A lysine at the end of a helix is the landmark of this site on acyl-CoA synthetase from Vibrio, offering both a long hydrocarbon stem and a positive tip. The binder is an antibody Fv that meets this lysine with CDR-H3. Every structure and binding outcome here comes from computation, not measurement.

The target, possibly a single domain of the protein: MKKLALLTASIIMTSSAFASNITLTEQKNVDLGTFQSKEQALDAGFNLSESLQNMSSSELRAKLGLFTYTNVHDVNIDDSNVVIEEVAYARDDIQYRAILNVDYHFDAMRSND

The starting antibody: VH: QVQLQESGAELVRPGASVKLSCKASGYTITEYFMNWVKQRPGQGLEWIGNIYPLDGDINYNQKFKDKATLTVDKSSNTAYIQLSSPTSEDSAVYYCTRDGILPDYWGQGTTLTVSA VL: DIQLTQSPALMSASPGEKVTMTCSASSSVKSIYWYQQKPRSSPKPWIYLARILASGVPARFSGSGSGTSYSLTISSMEAEDAATYYCQQQYTKPRTFGGGTKLELK

Numbering is sequential along each chain. Antibody residues are marked heavy-chain or light-chain, and each step makes its replacements in the incumbent, the best design so far.

## Step 1: Glutamate in CDR-H3

Heavy-chain I101, which rests against that lysine, target K63, becomes glutamate. The thing to know about I101->E is that it greatly weakens the predicted interaction.

No reliable binding arrangement emerges, so contacts cannot explain the loss. An acid beside a lysine looks attractive, but this position probably needs a nonpolar side chain. The starting design remains the incumbent.

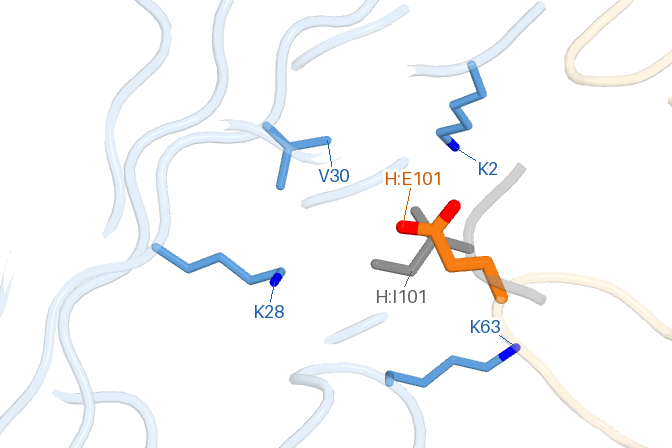
Heavy-chain I101->E, with the old side chain gray, the new one orange, and target residues including K28, V30 and K63 blue. Dashes in these pictures mark polar contacts in a single prediction; the text follows the consensus of the predictions, so the two can differ.

## Step 2: Glutamate with a CDR-L2 tyrosine

Heavy-chain I101->E, beside target K63, now comes with light-chain R51->Y, which replaces an arginine salt-bridged to target D43. Next to the incumbent, this variant is predicted to bind worse, and it is dropped.

The glutamate pairs with target K28 and makes a backbone hydrogen bond to K63. The tyrosine lies against target F35, Q40, D43 and A44, hydrogen-bonding to D43, while light-chain L49 and I52 each lose a contact. The setback is smaller than in step 1, suggesting that the tyrosine partly offsets the glutamate here.

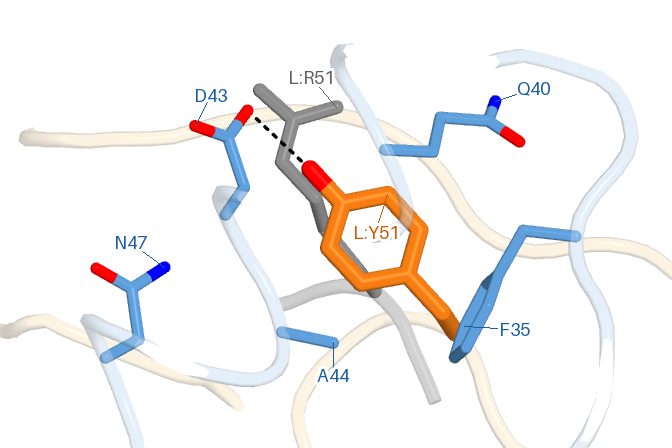
Light-chain R51->Y with target F35, Q40, D43, A44 and N47.

## Step 3: CDR-L1 and CDR-L3

Light-chain S31->A replaces a serine that grazes target N47. Light-chain Y91->K replaces a tyrosine that leans on target N54 and makes a backbone hydrogen bond to it. Carrying both, the binder forms a stronger modelled interaction than the incumbent and takes its place.

The alanine and lysine only brush those same neighbours, so the contacts do not explain the gain, and neither replacement can be credited alone.

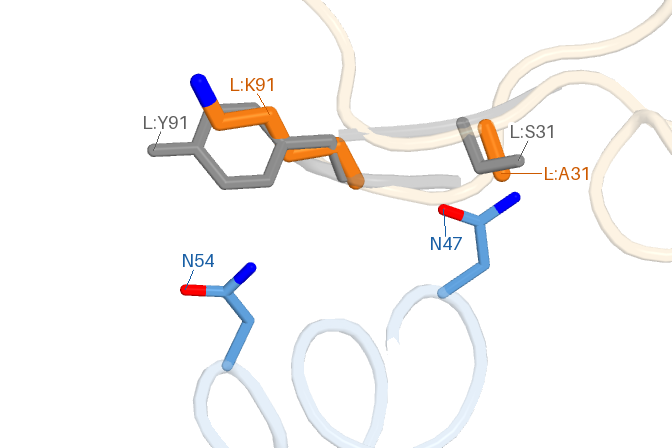
Light-chain Y91->K and S31->A with target N47 and N54.

## Step 4: Alanine and glutamine in CDR-H2

Heavy-chain Y52->A removes a ring lying against target S58, R61 and A62, while heavy-chain L54->Q replaces a leucine touching target R61 and F67. Per the model, binding moves sharply downward from the incumbent, which stays.

The antibody shifts. Both new residues meet target F67, the glutamine also reaches T68, and heavy-chain F33 leaves target S58 and E59. The original pair probably helps seat the antibody on this helix.

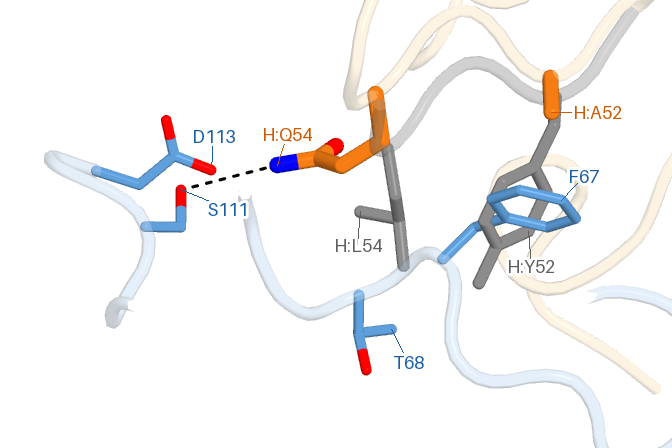
Heavy-chain L54->Q and Y52->A near target F67 and T68, with the old binder laid onto the new pose.

## Step 5: A leucine in each chain

Heavy-chain F33->L replaces a CDR-H1 ring spanning target S58, E59 and A62. Light-chain A50->L enlarges a CDR-L2 residue that skims target N47. The pair weakens the predicted interaction and is not kept.

Heavy-chain L33 retains target E59 and A62, and light-chain L50 still hardly reaches target N47. Heavy-chain D99 gains a salt bridge to target K63, but heavy-chain positions 33, 52 and 55 lose their packing against target S58. Either replacement could be responsible for the decline.

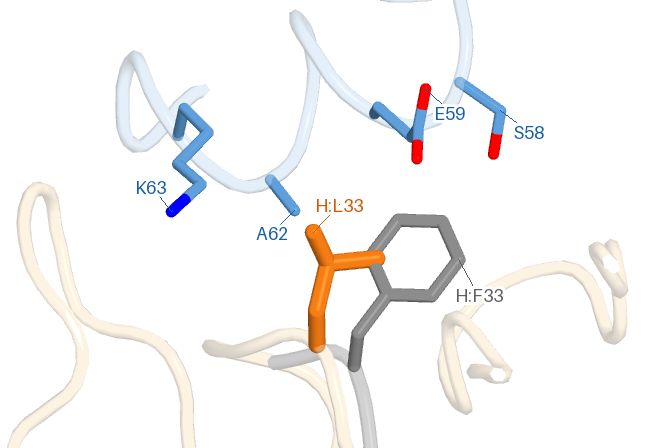
Heavy-chain F33->L with target S58, E59, A62 and K63.

## Step 6: From acid to amide

Heavy-chain D99->N neutralizes a CDR-H3 aspartate in only marginal contact with target K63. Next to the incumbent, the variant is expected to bind far worse, so the aspartate stays.

The prediction settles on no dependable pose. Because asparagine preserves the size, the likely cause is the missing charge, which can attract a lysine even without close packing.

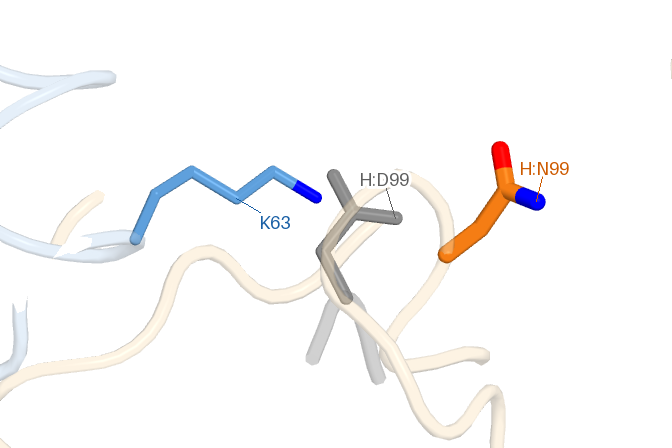
Heavy-chain D99->N beside target K63, with the variant laid onto the earlier design's pose.

## Step 7: Glycine in CDR-L1

Light-chain K30->G removes a side chain that touches target E50 and forms a salt bridge with it. Carrying this glycine, the binder forms a stronger predicted interaction than the incumbent and succeeds it.

The glycine only grazes target N47 and E50, but light-chain A31 now nestles against target N47. Less bulk or greater backbone freedom may let the loop settle closer. An exposed salt bridge can be worth little, since water already accommodates both charges.

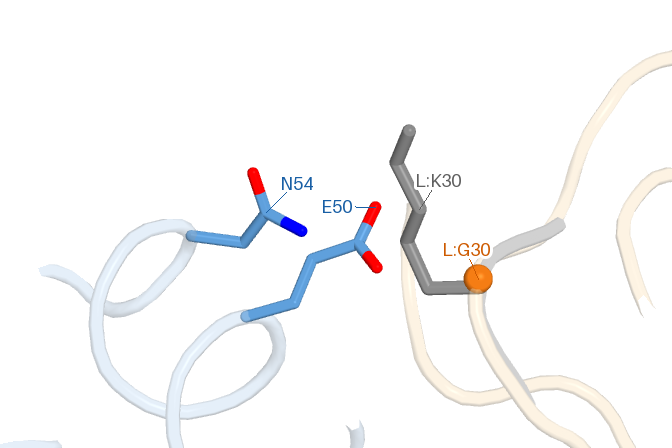
Light-chain K30->G with target E50 and N54.

## Step 8: CDR-H3 and CDR-L3

Heavy-chain I101->E replaces an isoleucine that now contacts target V30 and L48 as well as K63. Light-chain T92->Q changes a residue with no lasting target contact. Per the model, binding falls steeply relative to the incumbent, and neither is retained.

There is no trustworthy pose to inspect. A charge among hydrophobic neighbours is the natural suspect, given step 1, although the glutamine's share is unknown.

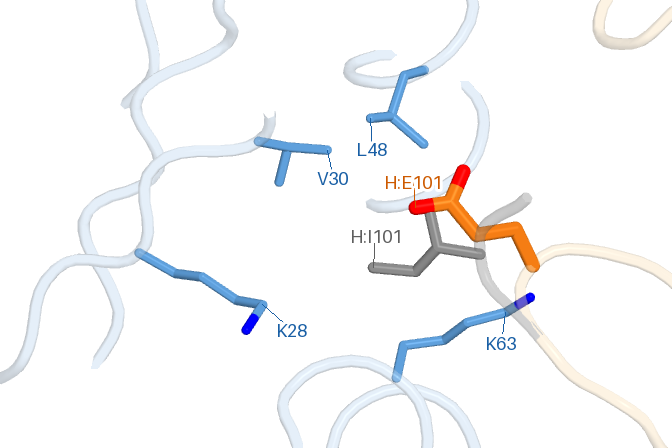
Heavy-chain I101->E with target K28, V30, L48 and K63, the variant overlaid on the earlier design's pose.

## Step 9: Aromatics in CDR-H2

Heavy-chain L54->Y replaces the leucine against target R61 and F67. Heavy-chain D55->W replaces an aspartate that hydrogen-bonds to target S58 and pairs with R61. The thing to know about this combination is that it greatly weakens the computed interaction, leaving the incumbent in place.

The tyrosine keeps target R61 and hydrogen-bonds to the backbone of N71, while the tryptophan spreads over target S57, S58, R61, V72 and H73. This wider coverage apparently cannot repay the loss of the aspartate's polar bonds and the leucine's contact with target F67.

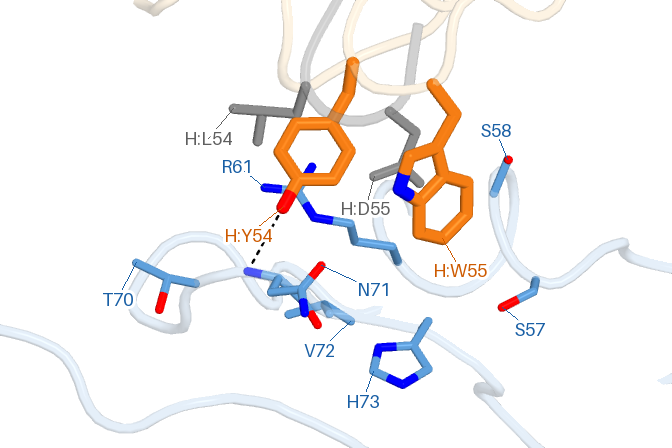
Heavy-chain D55->W and L54->Y with target S57, S58, R61, N71, V72 and H73.

## Step 10: The CDR-L2 tyrosine alone

Light-chain R51->Y replaces the arginine that sits against target D43 and A44, salt-bridged to the former. Next to the incumbent, the variant binds worse in the prediction and is set aside.

The tyrosine touches target D43 and N47, without the hydrogen bond or the F35 contact of step 2. In this setting it seems to surrender a salt bridge for too little in return.

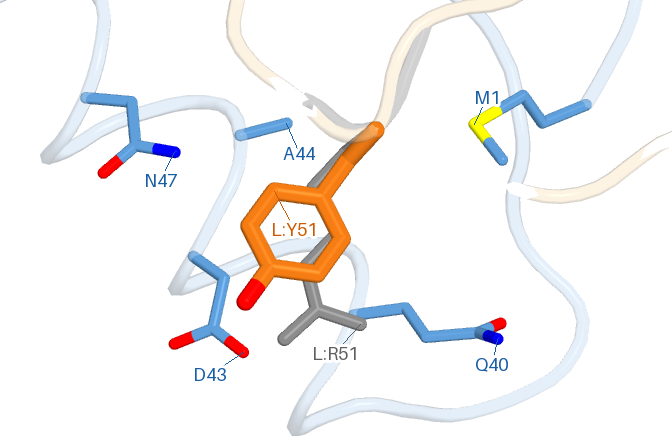
Light-chain R51->Y with target Q40, D43, A44 and N47.

## Step 11: CDR-H1 and CDR-H3

Heavy-chain F33->L alters the contact with target S58, E59 and A62, and heavy-chain I101->E alters that with target V30, L48 and K63. Carrying both, the binder forms a far weaker modelled interaction than the incumbent, which holds its place.

The pose moves. The leucine keeps target E59 and A62, and the glutamate again pairs with target K28 and makes a backbone hydrogen bond to K63. Heavy-chain D55 lets go of target S58. The glutamate's salt bridge probably cannot substitute for the isoleucine's hydrophobic fit.

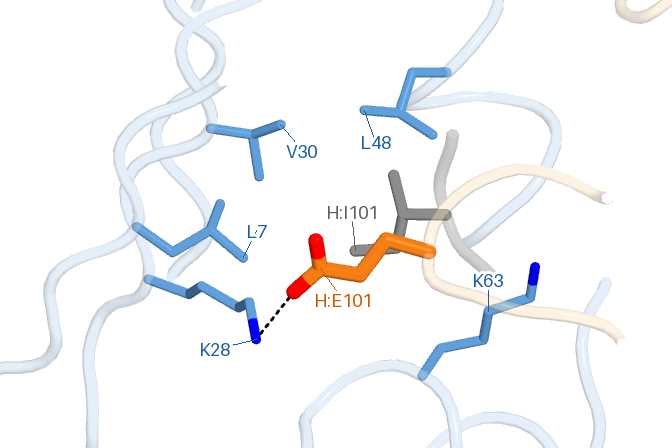
Heavy-chain I101->E with target K28, V30, L48 and K63.

## Step 12: The CDR-H3 glutamate alone

Heavy-chain I101->E is now the sole replacement, removing the isoleucine from target V30, L48 and K63. Per the model, binding drops far below that of the incumbent, so the isoleucine stays.

No convincing pose appears. As in step 1, this replacement suffices for a large loss, plausibly because stripping water from a carboxylate beside nonpolar residues is costly.

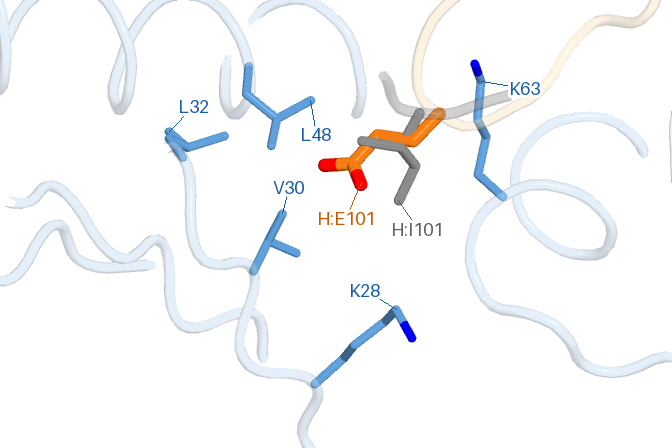
Heavy-chain I101->E with target K28, V30, L32, L48 and K63, the variant placed on the earlier design's pose.

## Step 13: CDR-H1 and CDR-L2

Heavy-chain F33->L replaces the ring on target S58, E59 and A62, and light-chain R51->Y replaces the arginine on target D43 and A44. The thing to know about this pair is that it strengthens the predicted interaction, giving a new incumbent.

The leucine touches target E59, A62 and now K63. The tyrosine meets target F35, Q40 and D43, with a hydrogen bond to D43. Heavy-chain N50 gains a hydrogen bond to target E59, and heavy-chain D99 a salt bridge to target K63, though some packing on target S58 and a backbone hydrogen bond to N47 disappear.

Since the tyrosine alone loses against the same incumbent, the leucine makes the difference in this pairing. Its smaller size may let both chains settle differently, but it is never tested alone.

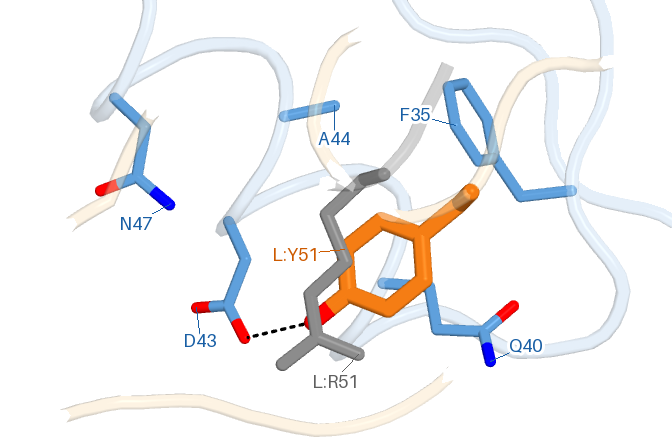
Light-chain R51->Y among target F35, Q40, D43, A44 and N47.

## Step 14: From amide to ring in CDR-H2

Heavy-chain N50->Y replaces the asparagine that hydrogen-bonds to target E59. Next to the incumbent, the variant is predicted to bind far worse and is discarded.

The tyrosine presses against target E59 without that bond. Heavy-chain L33 loses touch with target K63, and heavy-chain I101 loses its backbone hydrogen bond there, suggesting that the ring's bulk disturbs the neighbouring fit.

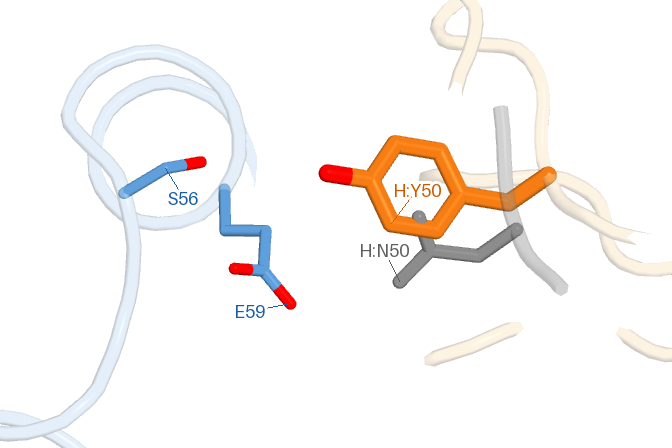
Heavy-chain N50->Y with target S56 and E59.

## Step 15: Tryptophan in CDR-H1

Heavy-chain L33->W enlarges the residue lying against target E59, A62 and K63. Carrying it, the binder forms a much weaker computed interaction than the incumbent, so the leucine remains.

The tryptophan contacts target S58 and E59 and hydrogen-bonds to the S58 backbone, but leaves A62 and K63. Heavy-chain N50 also loses its bond to target E59. The indole is probably too large for a space that accepts leucine or phenylalanine.

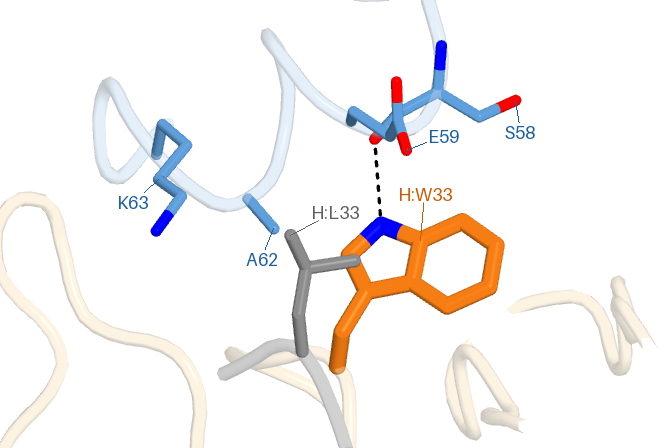
Heavy-chain L33->W with target S58, E59, A62 and K63.

## What the target wants

The best design comes from step 13, carrying heavy-chain F33->L and light-chain K30->G, S31->A, R51->Y and Y91->K. It is predicted to bind far better than the start, with a confidently modelled interface.

Its sequence: VH: QVQLQESGAELVRPGASVKLSCKASGYTITEYLMNWVKQRPGQGLEWIGNIYPLDGDINYNQKFKDKATLTVDKSSNTAYIQLSSPTSEDSAVYYCTRDGILPDYWGQGTTLTVSA VL: DIQLTQSPALMSASPGEKVTMTCSASSSVGAIYWYQQKPRSSPKPWIYLAYILASGVPARFSGSGSGTSYSLTISSMEAEDAATYYCQQQKTKPRTFGGGTKLELK

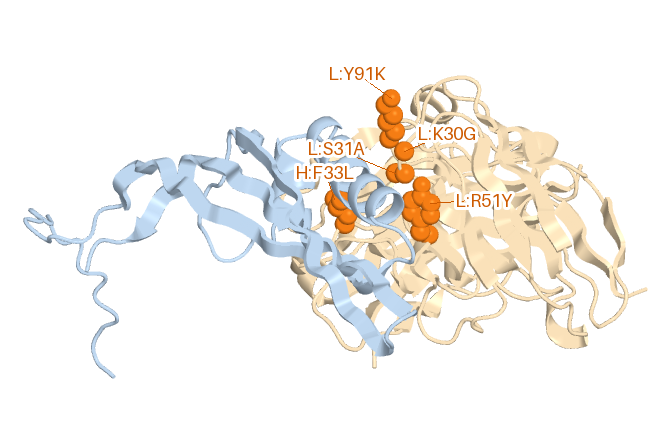
The whole final complex, with the target pale blue, the binder pale orange, and side chains that differ from the start as orange spheres.

Around target K63, the predictions favor a division of labour: an acid at heavy-chain 99 for the charge, and a hydrophobic side chain at heavy-chain 101 against the lysine and target V30. Along the helix leading to K63, they favor a moderately sized nonpolar residue at heavy-chain 33 and a compact hydrogen-bond donor at heavy-chain 50. They also favor keeping heavy-chain Y52, L54 and D55 against target S58, R61, A62 and F67, although these are tested only in pairs.

On the light chain, the predictions favor small residues at 30 and 31 near target N47, and tyrosine at 51 against target F35 and D43 when heavy-chain L33 accompanies it. Light-chain L49 and I52 supply nonpolar packing, while light-chain K91 and K93 pair with target E50 and E59 in the final model.

The changes to avoid are glutamate at heavy-chain 101, loss of charge at heavy-chain 99, tryptophan at heavy-chain 33, and extra aromatic bulk in CDR-H2. On this target, the predictions favor side chains that preserve their neighbours' fit over those that simply add a salt bridge or cover more surface.